User: The target is a CAP domain-containing protein from Myxococcota.

Target sequence: MRSYALITAAALFSLSSTACGSDSDDGAESSGGAVSTSASALCVDLINKHRASIMLPPYQRWEDAEVCSSEQAEADAASGSPHGAFSQCGESAQNECPGWAGKPEEMIEGCLQMMWDEGPGEDFSKHGHFINMSSTEYTMAACGFFETDDGQVWSIQNFK

Starting antibody Fv, numbered sequentially along each chain: VH: EVQLVESGGGLVKPGGSLRLSCAASGFTFSKYFMHWVRQTPEKRLEWVATINQKGDSTYFPDSVKGRFTISRDNAKNSLYLQMNSLRAEDTAVYYCARAGELYGVPLPGVMAVWGQGTTVTVSS VL: DIVMTQTPLSLSVTPGQPASISCKSSQRLGENPSSTFLNWYLQKPGQSPQLLIYYVSNRFSGVPDRFSGSGSGTDFTLKISRVEAEDVGVYYCMQGQDGTFTFGGGTKVEIK

A model of the two together, with the target as the first chain:
Amino acid sequence: MRSYALITAAALFSLSSTACGSDSDDGAESSGGAVSTSASALCVDLINKHRASIMLPPYQRWEDAEVCSSEQAEADAASGSPHGAFSQCGESAQNECPGWAGKPEEMIEGCLQMMWDEGPGEDFSKHGHFINMSSTEYTMAACGFFETDDGQVWSIQNFK
Amino acid sequence: EVQLVESGGGLVKPGGSLRLSCAASGFTFSKYFMHWVRQTPEKRLEWVATINQKGDSTYFPDSVKGRFTISRDNAKNSLYLQMNSLRAEDTAVYYCARAGELYGVPLPGVMAVWGQGTTVTVSS
Amino acid sequence: DIVMTQTPLSLSVTPGQPASISCKSSQRLGENPSSTFLNWYLQKPGQSPQLLIYYVSNRFSGVPDRFSGSGSGTDFTLKISRVEAEDVGVYYCMQGQDGTFTFGGGTKVEIK
């Protein structure tokens, strides 16, 4: 089985500013890096929406790895190195959204769309995010999130 | 070498039934989505059916839904199209097609390998 | 369902000259060509269709680099930079974006 974490260029540096027009950003309590289970479920649902568009079966939500995936996102945010903590959660492959603006539930749709928009291709450095999201080699996906003190979100998607 | 060989075409009256077969060789049949695509006498290409790798999901356009059934037998490397309640507009050359695949990614809309076709004529 | 309209219906080309075939969809197939299920096929005389281009612009294995695809949204183009005798046949576009597959009506390319 191939591990693809160091293959995907995590150059998805997002906007440094919050562009969300929703009324949800006031009164939101900072979790200080706590795992958001609703965002983790949404993330897998969004991946599976993309998969369904090309007739692929859904990944199963890999709940057991969600905390570990959030810890990877925290470690990578601290080091500034996407995929720095790869292989620590039992994953075979990994995608990452490094430092996106917005809240987890808001940023994940845009990040996954950019990954999907890489499309199919043989060059893993250009298509690796799409390959991991559209694989038939994996059956499970776990999403983790970490919010930095300055309001950025790092998200990890682990596959097995 | 990769081959797809269709059979079972022929002349049939409206309202009749016909079963097409496609024998696959030279590749691992169970890894791929399979399709039936037909070409009308006017040379239009029309998608007819798709089946996933296990055969537990099937897809059809409205024009044939409820009349046609697609199935596969992975042990025999064979794909089938059962056509019922045939109409004159079902007259066509029927192709078996294998989907593309890249690094474990099924590409169902990438019909990469085509057979030679079998002719179905629906006429009084 | 998504209707694919090709223009022109036929094209007569002097060998070595470029050719351009248009395919227009009745609704948007996507904003990013790299993730848009839009393919091109060639059916040479007496043969089955063969894949040329998948996902708008990716050449299938063995397809010469004189073939190129482009476009987004509703408008897609196949270009042949220098038409050769072996390029004669009927060209079809096809979309698969909405879980169904629909083909364009075809464009016949002939050598003049």
């Amino acid at each position: 089985m191939r591990s693809y974490a160091l293959i995907t260029a995590a150059a998805l540096f997002s906007l440094s500013s919050t562009a969300c027009g929703s009324d949800s950003d006031d009164g939101a309590e900072s979790s200080g890096g706590a795992v958001s289970t609703s965002a983790s479920a949404l993330c897998v649902d969004l991946i599976n929406k993309h998969r369904a568009s090309i007739m692929l079966p859904p990944y199963q939500r890999w709940e057991d790895a969600e905390v570990c995936s959030s810890e990877q996102a925290e470690a990578d945010a601290a080091s500034g190195s996407p995929h720095g903590a790869f292989s620590q959660c039992g994953e075979s492959a990994q995608n990452e959204c490094p430092g996106w603006a917005g809240k987890p539930e808001e940023m994940i749709e845009g990040c996954l769309q950019m990954m999907w928009d890489e499309g199919p291709g043989e060059d893993f450095s250009k298509h690796g995010h799409f390959i991991n999201m559209s694989s038939t080699e994996y059956t499970m996906a776990a999403c983790g999130f970490f919010e930095t003190d300055d309001g950025q979100v790092w998200s990890i998607q682990n596959f097995k | 070498e990769v081959q797809l060989v269709e059979s079972g075409g022929g002349l049939v009256k409206p309202g009749g039934s016909l079963r097409l077969s496609c024998a696959a060789s030279g590749f691992t049949f169970s890894k791929y989505f399979m399709h039936w695509v037909r070409q009308t006498p006017e040379k239009r290409l029309e998608w007819v059916a798709t089946i996933n790798q296990k055969g537990d999901s099937t897809y059809f356009p409205d024009s044939v839904k409820g009349r046609f059934t697609i199935s596969r037998d992975n042990a025999k490397n064979s794909l089938y199209l059962q056509m019922n309640s045939l109409r004159a507009e079902d007259t066509a050359v029927y192709y078996c097609a294998r989907a593309g695949e890249l690094y474990g990614v099924p590409l169902p809309g990438v019909m990469a390998v085509w057979g030679q076709g079998t002719t179905v004529t629906v006429s009084s | 369902d998504i209707v694919m309209t090709q223009t022109p219906l036929s094209l007569s080309v002097t060998p070595g000259q470029p050719a351009s075939i248009s395919c227009k969809s009745s609704q948007r197939l996507g904003e990013n060509p790299s993730s848009t299920f839009l393919n091109w096929y060639l059916q040479k005389p007496g043969q089955s269709p063969q894949l040329l281009i998948y996902y708008v612009s990716n050449r299938f294995s063995g397809v010469p680099d004189r073939f190129s695809g482009s476009g987004s949204g509703t408008d897609f183009t196949l270009k042949i930079s220098r038409v050769e005798a072996e390029d004669v046949g009927v060209y079809y576009c096809m979309q698969g974006q909405d879980g169904t597959f629909t083909f364009g009506g075809g464009t016949k390319v002939e050598i003049k």

Reply: Every structure and binding effect discussed here is a computer prediction, not a measurement.

User: What happens with VH Pro108 to Val, VL Asn32 to Glu and VL Gly99 to Phe?

Reply: The modelled interface deteriorates. In the starting design, VH Pro108 rests on target Ile54 and Met55, VL Asn32 hydrogen-bonds to target Asp117, and VL Gly99 grazes Met55. The candidate has no reliable pose, so causes can only be inferred: glutamate may repel Asp117, and phenylalanine may crowd Met55. The start remains the incumbent.

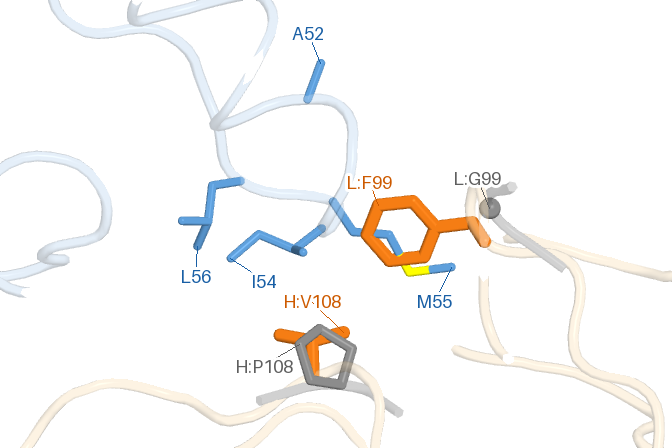
VL Gly99 to Phe and VH Pro108 to Val are overlaid on the earlier pose near target Ile54 and Met55, with old side chains gray, new ones orange and target residues blue. Here and below, any dashes link polar atoms that lie close in one sampled model; the text counts only contacts that most of the models share.

User: What about VH Gly104 to Tyr, with VL Ser34 to Thr and Ser35 to Asn?

Reply: These swaps are expected to hurt, so the incumbent stays. VL Ser34 normally hydrogen-bonds to the backbone of target Asp117, while VL Ser35 bonds to Asp117 and touches neighbouring Trp116. VH Gly104 skims target Ser135 and Thr136. The candidate cannot be placed with confidence, perhaps because these small residues leave little room for larger ones.

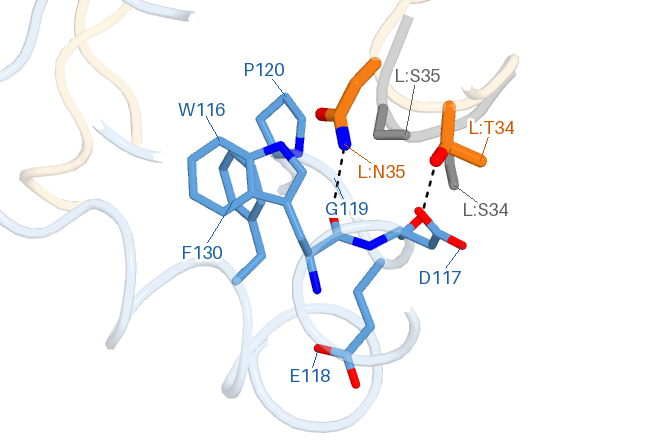
VL Ser34 to Thr and Ser35 to Asn appear beside target Trp116 and Asp117.

User: And VH Leu102 to Ile, VH Gly104 to Asn and VL Asn32 to Ser?

Reply: The modelled interface deteriorates, and the swaps are dropped. VH Leu102 lies along target Pro120, Gly121 and Glu122 in the incumbent. Isoleucine branches closer to the backbone and may fit there less well, while serine may fall short of target Asp117. No dependable pose emerges to test either idea.

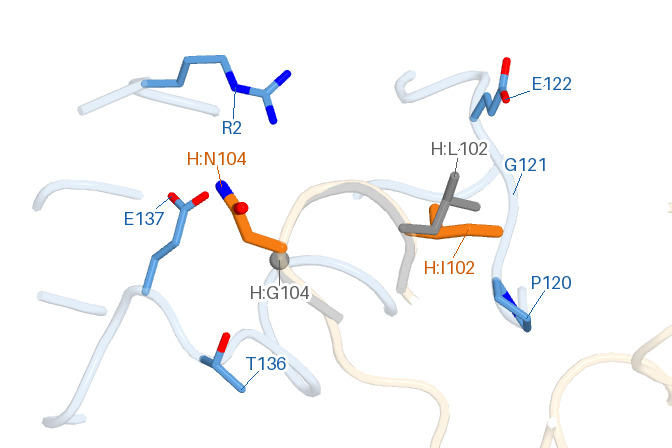
VH Leu102 to Ile and Gly104 to Asn are overlaid on the earlier pose near target Pro120, Glu122 and Thr136.

User: How do VH Val105 to Ala, Pro106 to Glu and Leu107 to Gln fare?

Reply: Together they are expected to hurt, and none is kept. The original CDR-H3 residues contact target Ile131, Thr136 and Pro120, respectively. The candidate's placement is uncertain, plausibly because it gives up both nonpolar surface and a proline that stiffens the loop.

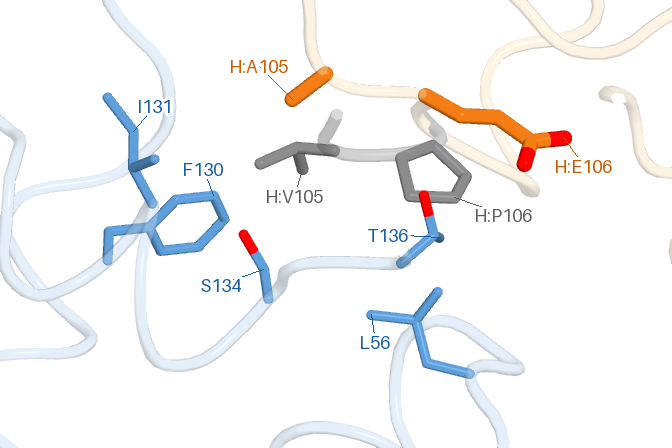
VH Val105 to Ala and Pro106 to Glu are shown with target Ile131 and Thr136.

User: What comes of VH Tyr103 to Lys, VH Pro108 to Ile and VL Phe101 to Ile?

Reply: The modelled interface improves greatly, making this the incumbent. Where VH Tyr103 touches target Glu122 and Ile131, lysine contacts just Glu122. Its positive charge may suit that acid, although no salt bridge is predicted. VH Ile108 retains contact with target Ile54 and Met55, and VL Ile101 with Met55, so branched aliphatic chains appear to fit this hydrophobic patch. VL Phe37 also gains contact with target Phe130. No single swap can take the credit.

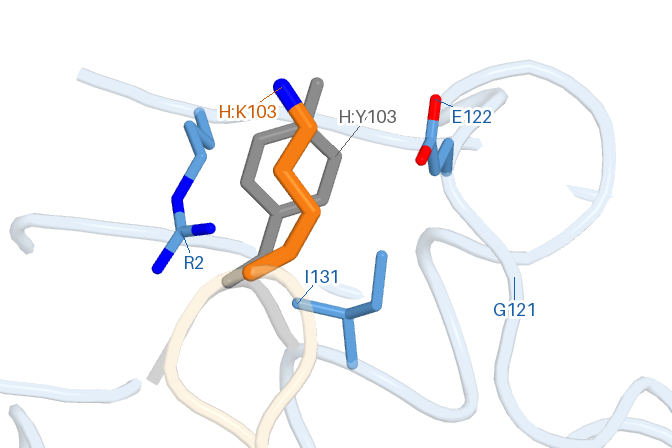
VH Tyr103 to Lys is shown with target Glu122 and Ile131.

User: On that background, what about VH Val105 to Trp and VL Thr100 to Leu?

Reply: This pair is expected to hurt badly and is set aside. The incumbent's VH Val105 sits against target Ile131 and Ser134, whereas VL Thr100 only brushes target Met55. Tryptophan may be too bulky for the valine's place, but there is no trustworthy pose to confirm it.

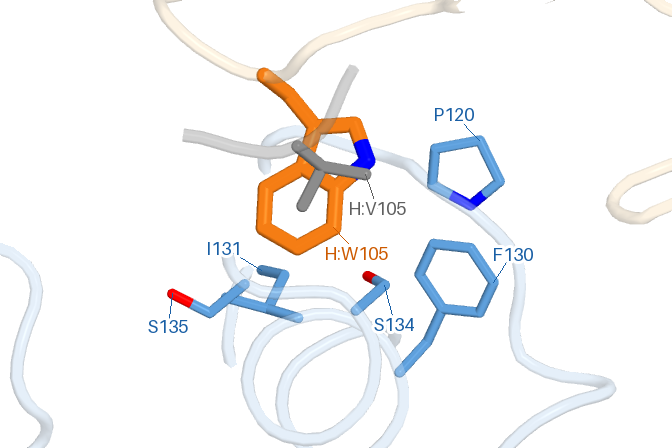
VH Val105 to Trp appears near target Ile131 and Ser134.

User: And VL Phe37 to Lys with Gln97 to Leu?

Reply: The modelled interface deteriorates sharply, with no settled pose, so the incumbent holds. VL Phe37 contacts target Ile54 and Phe130, while VL Gln97 hardly reaches target Ser53. Putting a charge against those two nonpolar residues could be costly.

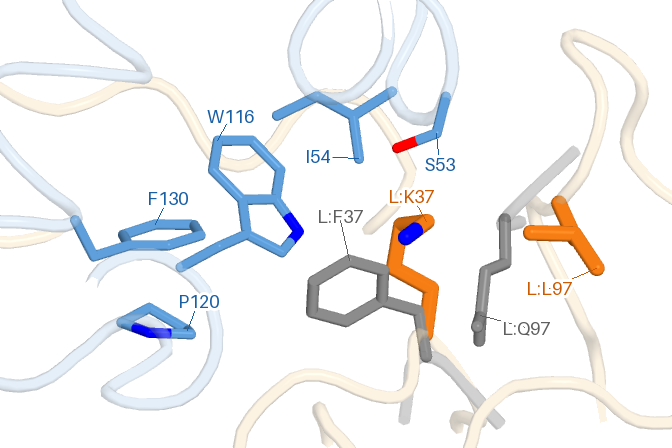
VL Phe37 to Lys and Gln97 to Leu are drawn with target Ser53, Ile54 and Phe130.

User: What do VL Ser34 to Tyr and Tyr55 to Asp do?

Reply: They are expected to hurt considerably and are not retained. The first puts a large ring where serine bonds to the backbone of target Asp117. The second replaces a ring lying on target Pro120 with a short acid. Either could explain why the candidate finds no convincing pose.

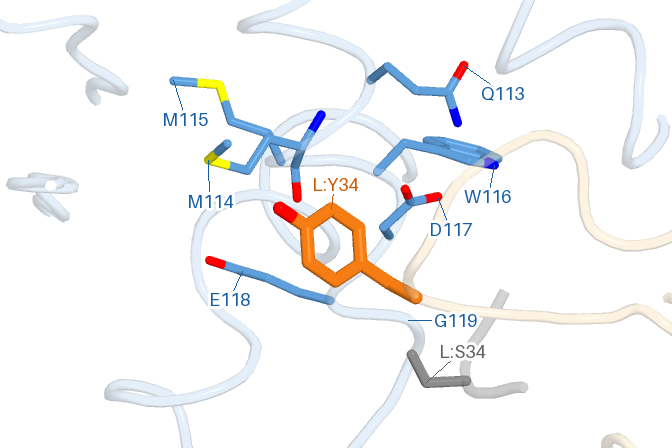
VL Ser34 to Tyr is overlaid on the earlier pose beside target Trp116 and Asp117.

User: What about VL Ser35 to Arg alone?

Reply: The modelled interface deteriorates severely, leaving the incumbent in place. Serine tucks against target Trp116 and hydrogen-bonds to Asp117. Arginine might seem a natural partner for that acid, yet this swap alone leaves no reliable pose. Close fit probably matters more here than opposite charge.

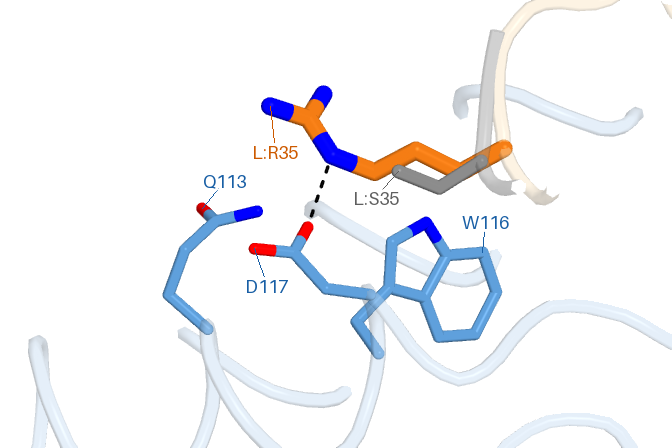
VL Ser35 to Arg is shown with target Gln113, Trp116 and Asp117.

User: How about VH Glu101 to Arg, VL Ser35 to Ile and VL Gly99 to Asn?

Reply: The combination is expected to hurt greatly and is discarded. VH Glu101 has no consistent target contact, but the incumbent's VL Gly99 shares a backbone hydrogen bond with target Ser53. Asparagine could disturb that geometry, and isoleucine lacks the serine hydroxyl for bonding to target Asp117. With the pose unresolved, both remain inferences.

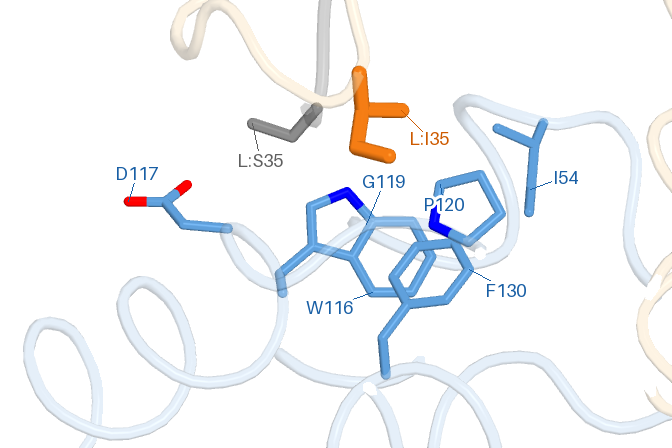
VL Ser35 to Ile appears beside target Trp116 and Asp117.

User: What follows from VH Pro106 to His and VL Thr100 to Tyr?

Reply: The modelled interface deteriorates markedly, so neither is kept. VH His106 gains a hydrogen bond to target Thr136 but loses proline's contact with Leu56. VH Gly104 loses a backbone bond to Thr136, and VH Val105 leaves target Ser134. VH Ile108 shifts from target Ile54 to Leu56, and VL Tyr54 picks up target Pro120. VL Tyr100, like threonine, only grazes target Met55. The new contacts apparently cannot repay the disturbance along CDR-H3.

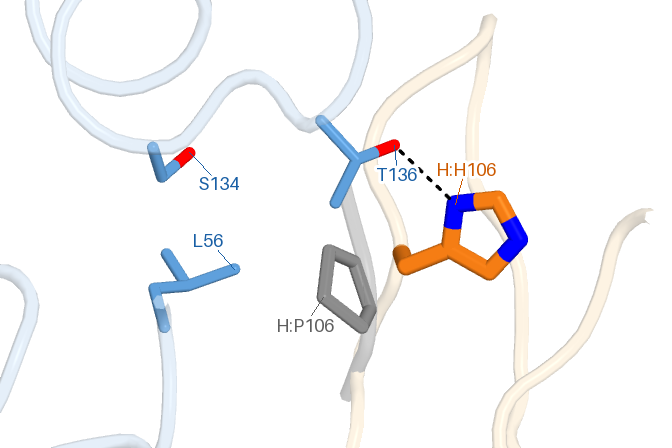
VH Pro106 to His is drawn with target Leu56, Ser134 and Thr136.

User: And VH Phe33 to Tyr?

Reply: This swap is expected to help, and it joins the incumbent. The ring still lies against target Met55 and now also hydrogen-bonds to its backbone. The added hydroxyl seems to supply a polar partner without sacrificing the existing fit.

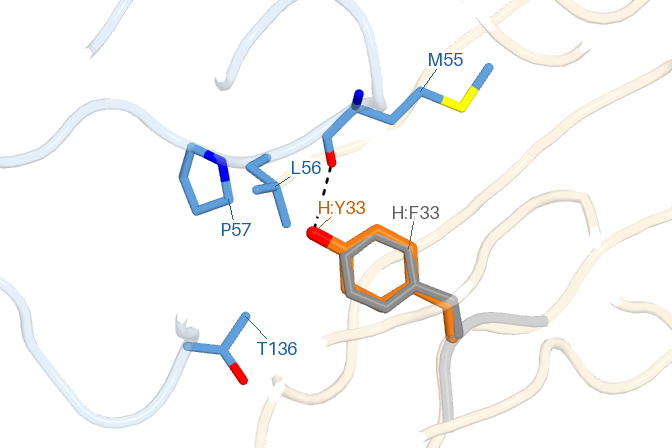
VH Phe33 to Tyr appears beside target Met55 and Leu56.

User: What about VH Thr50 to Asp, Gln53 to Asn and Tyr59 to Val?

Reply: The modelled interface deteriorates steeply, and the incumbent stands. VH Thr50 and Tyr59 both touch target Met55, with the tyrosine also bonding to its backbone, while VH Gln53 bonds to target Thr136. The candidate has no credible placement. A charge beside methionine and shorter replacements for both hydrogen-bonding residues are plausible causes.

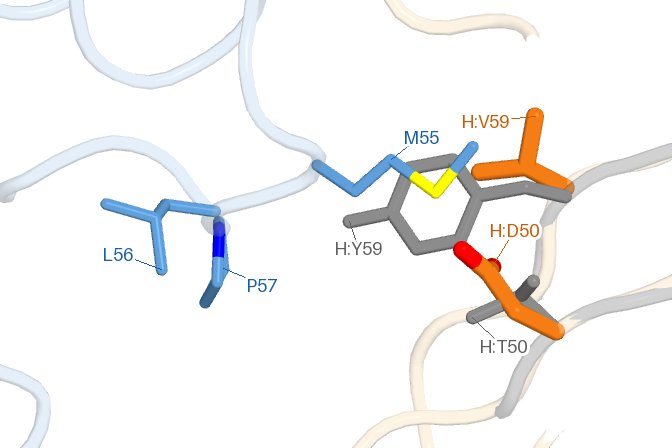
VH Thr50 to Asp and Tyr59 to Val are overlaid on the earlier pose around target Met55.

User: How do VH Gly104 to His and VL Gln97 to Asn compare with the incumbent?

Reply: They are expected to hurt and are left out. Glycine's backbone bonding to target Thr136 gives way to histidine's faint contact with target Ile131. VH Gln53, Val105 and Pro106 also lose target Thr136, Ser134 and Leu56, respectively, though VH Ile108 gains Leu56. VL residue 97 stays marginal at target Ser53, which suggests that the trouble lies in a reshaped CDR-H3.

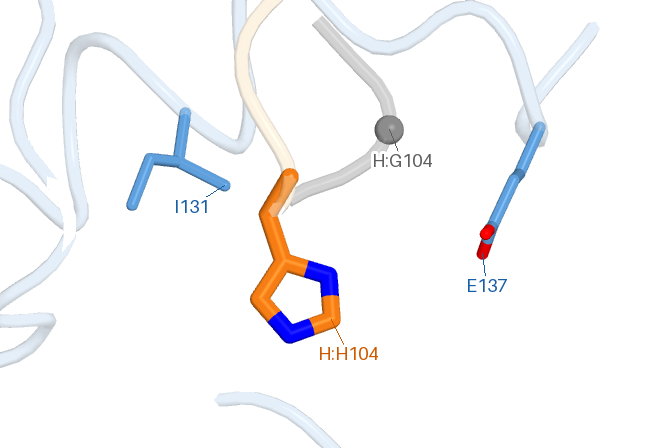
VH Gly104 to His is shown with target Ile131 and Glu137.

User: What happens with VH Ser57 to Tyr and VL Phe37 to Pro?

Reply: The modelled interface improves, and this candidate becomes the incumbent. Where serine scarcely reaches target Pro57, VH Tyr57 lies against both Pro57 and Pro58, and aromatic rings often pair well with proline. VL Pro37 gives up target Phe130 and only brushes Ile54. The tyrosine may outweigh that loss, but neither swap is assessed alone.

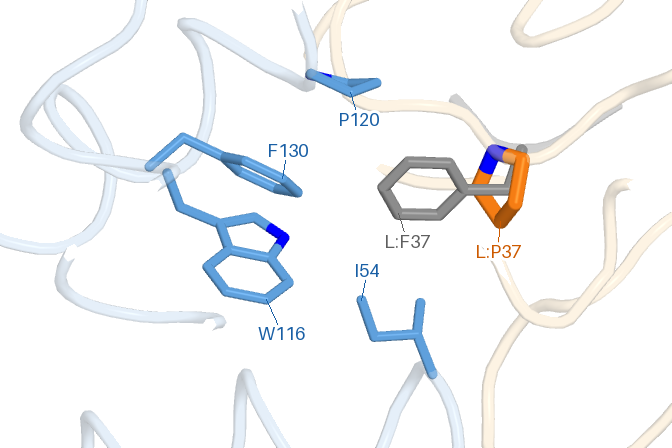
VL Phe37 to Pro is drawn with target Ile54 and Phe130.

User: And VH Leu102 to Arg?

Reply: It is expected to hurt, so leucine stays. Arginine forms a salt bridge with target Glu122 but abandons leucine's contacts with target Pro120 and Gly121. The broader packing appears to be worth more than the charge pair.

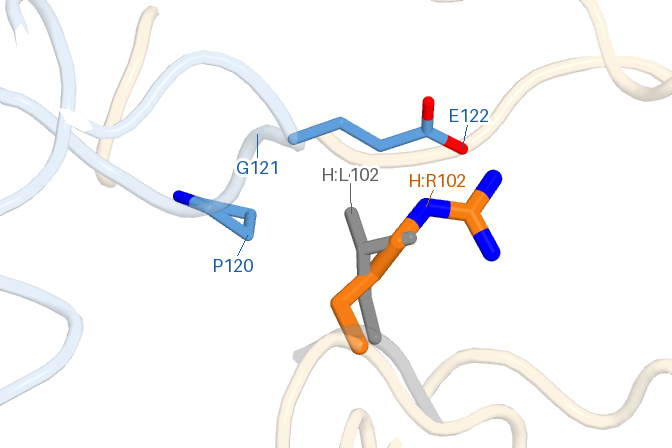
VH Leu102 to Arg appears with target Pro120, Gly121 and Glu122.

User: Which design ranks highest overall?

Reply: It is the incumbent carrying VH Tyr33, Tyr57, Lys103 and Ile108 with VL Pro37 and Ile101. Its modelled interface improves greatly on the start and is predicted with confidence.

Its sequence: VH: EVQLVESGGGLVKPGGSLRLSCAASGFTFSKYYMHWVRQTPEKRLEWVATINQKGDYTYFPDSVKGRFTISRDNAKNSLYLQMNSLRAEDTAVYYCARAGELKGVPLIGVMAVWGQGTTVTVSS VL: DIVMTQTPLSLSVTPGQPASISCKSSQRLGENPSSTPLNWYLQKPGQSPQLLIYYVSNRFSGVPDRFSGSGSGTDFTLKISRVEAEDVGVYYCMQGQDGTITFGGGTKVEIK

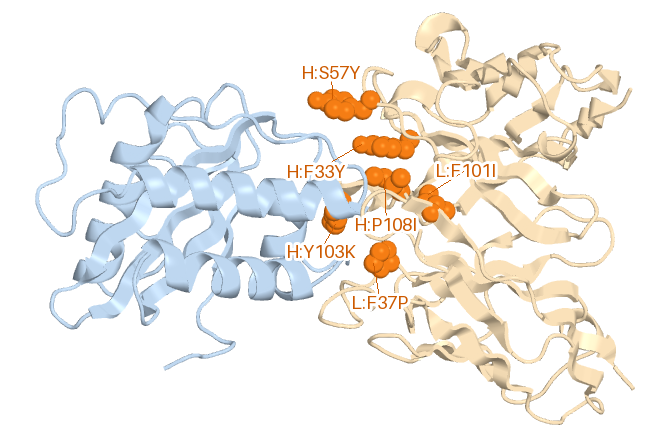
The whole final complex shows the target in pale blue and the binder in pale orange, with side chains that differ from the start as orange spheres.

User: What does this target want from a binder?

Reply: The predictions favor surrounding target Met55 with uncharged packing residues: VH Trp47, Thr50 and Ile108, and VL Ile101. VH Tyr33 and Tyr59 add hydrogen bonds to its backbone, and VH Tyr57 covers the nearby target prolines.

Around target Pro120 they favor leucine at VH 102 and 107 and the ring of VL Tyr55, with VH Lys103 beside target Glu122. Compact VH Gly104, Val105 and Pro106 suit the target surface from Ile131 to Thr136, supported by a hydrogen bond from VH Gln53. Small polar VL Asn32, Ser34 and Ser35 suit target Asp117, while VL Asp98 and Gly99 meet target Ser53 backbone to backbone.

They disfavor bulk at the small positions, charges against nonpolar patches, and trading broad packing for one polar bond. That evidence is clearest for arginine at VL 35 and VH 102, since the other unfavorable swaps come in groups.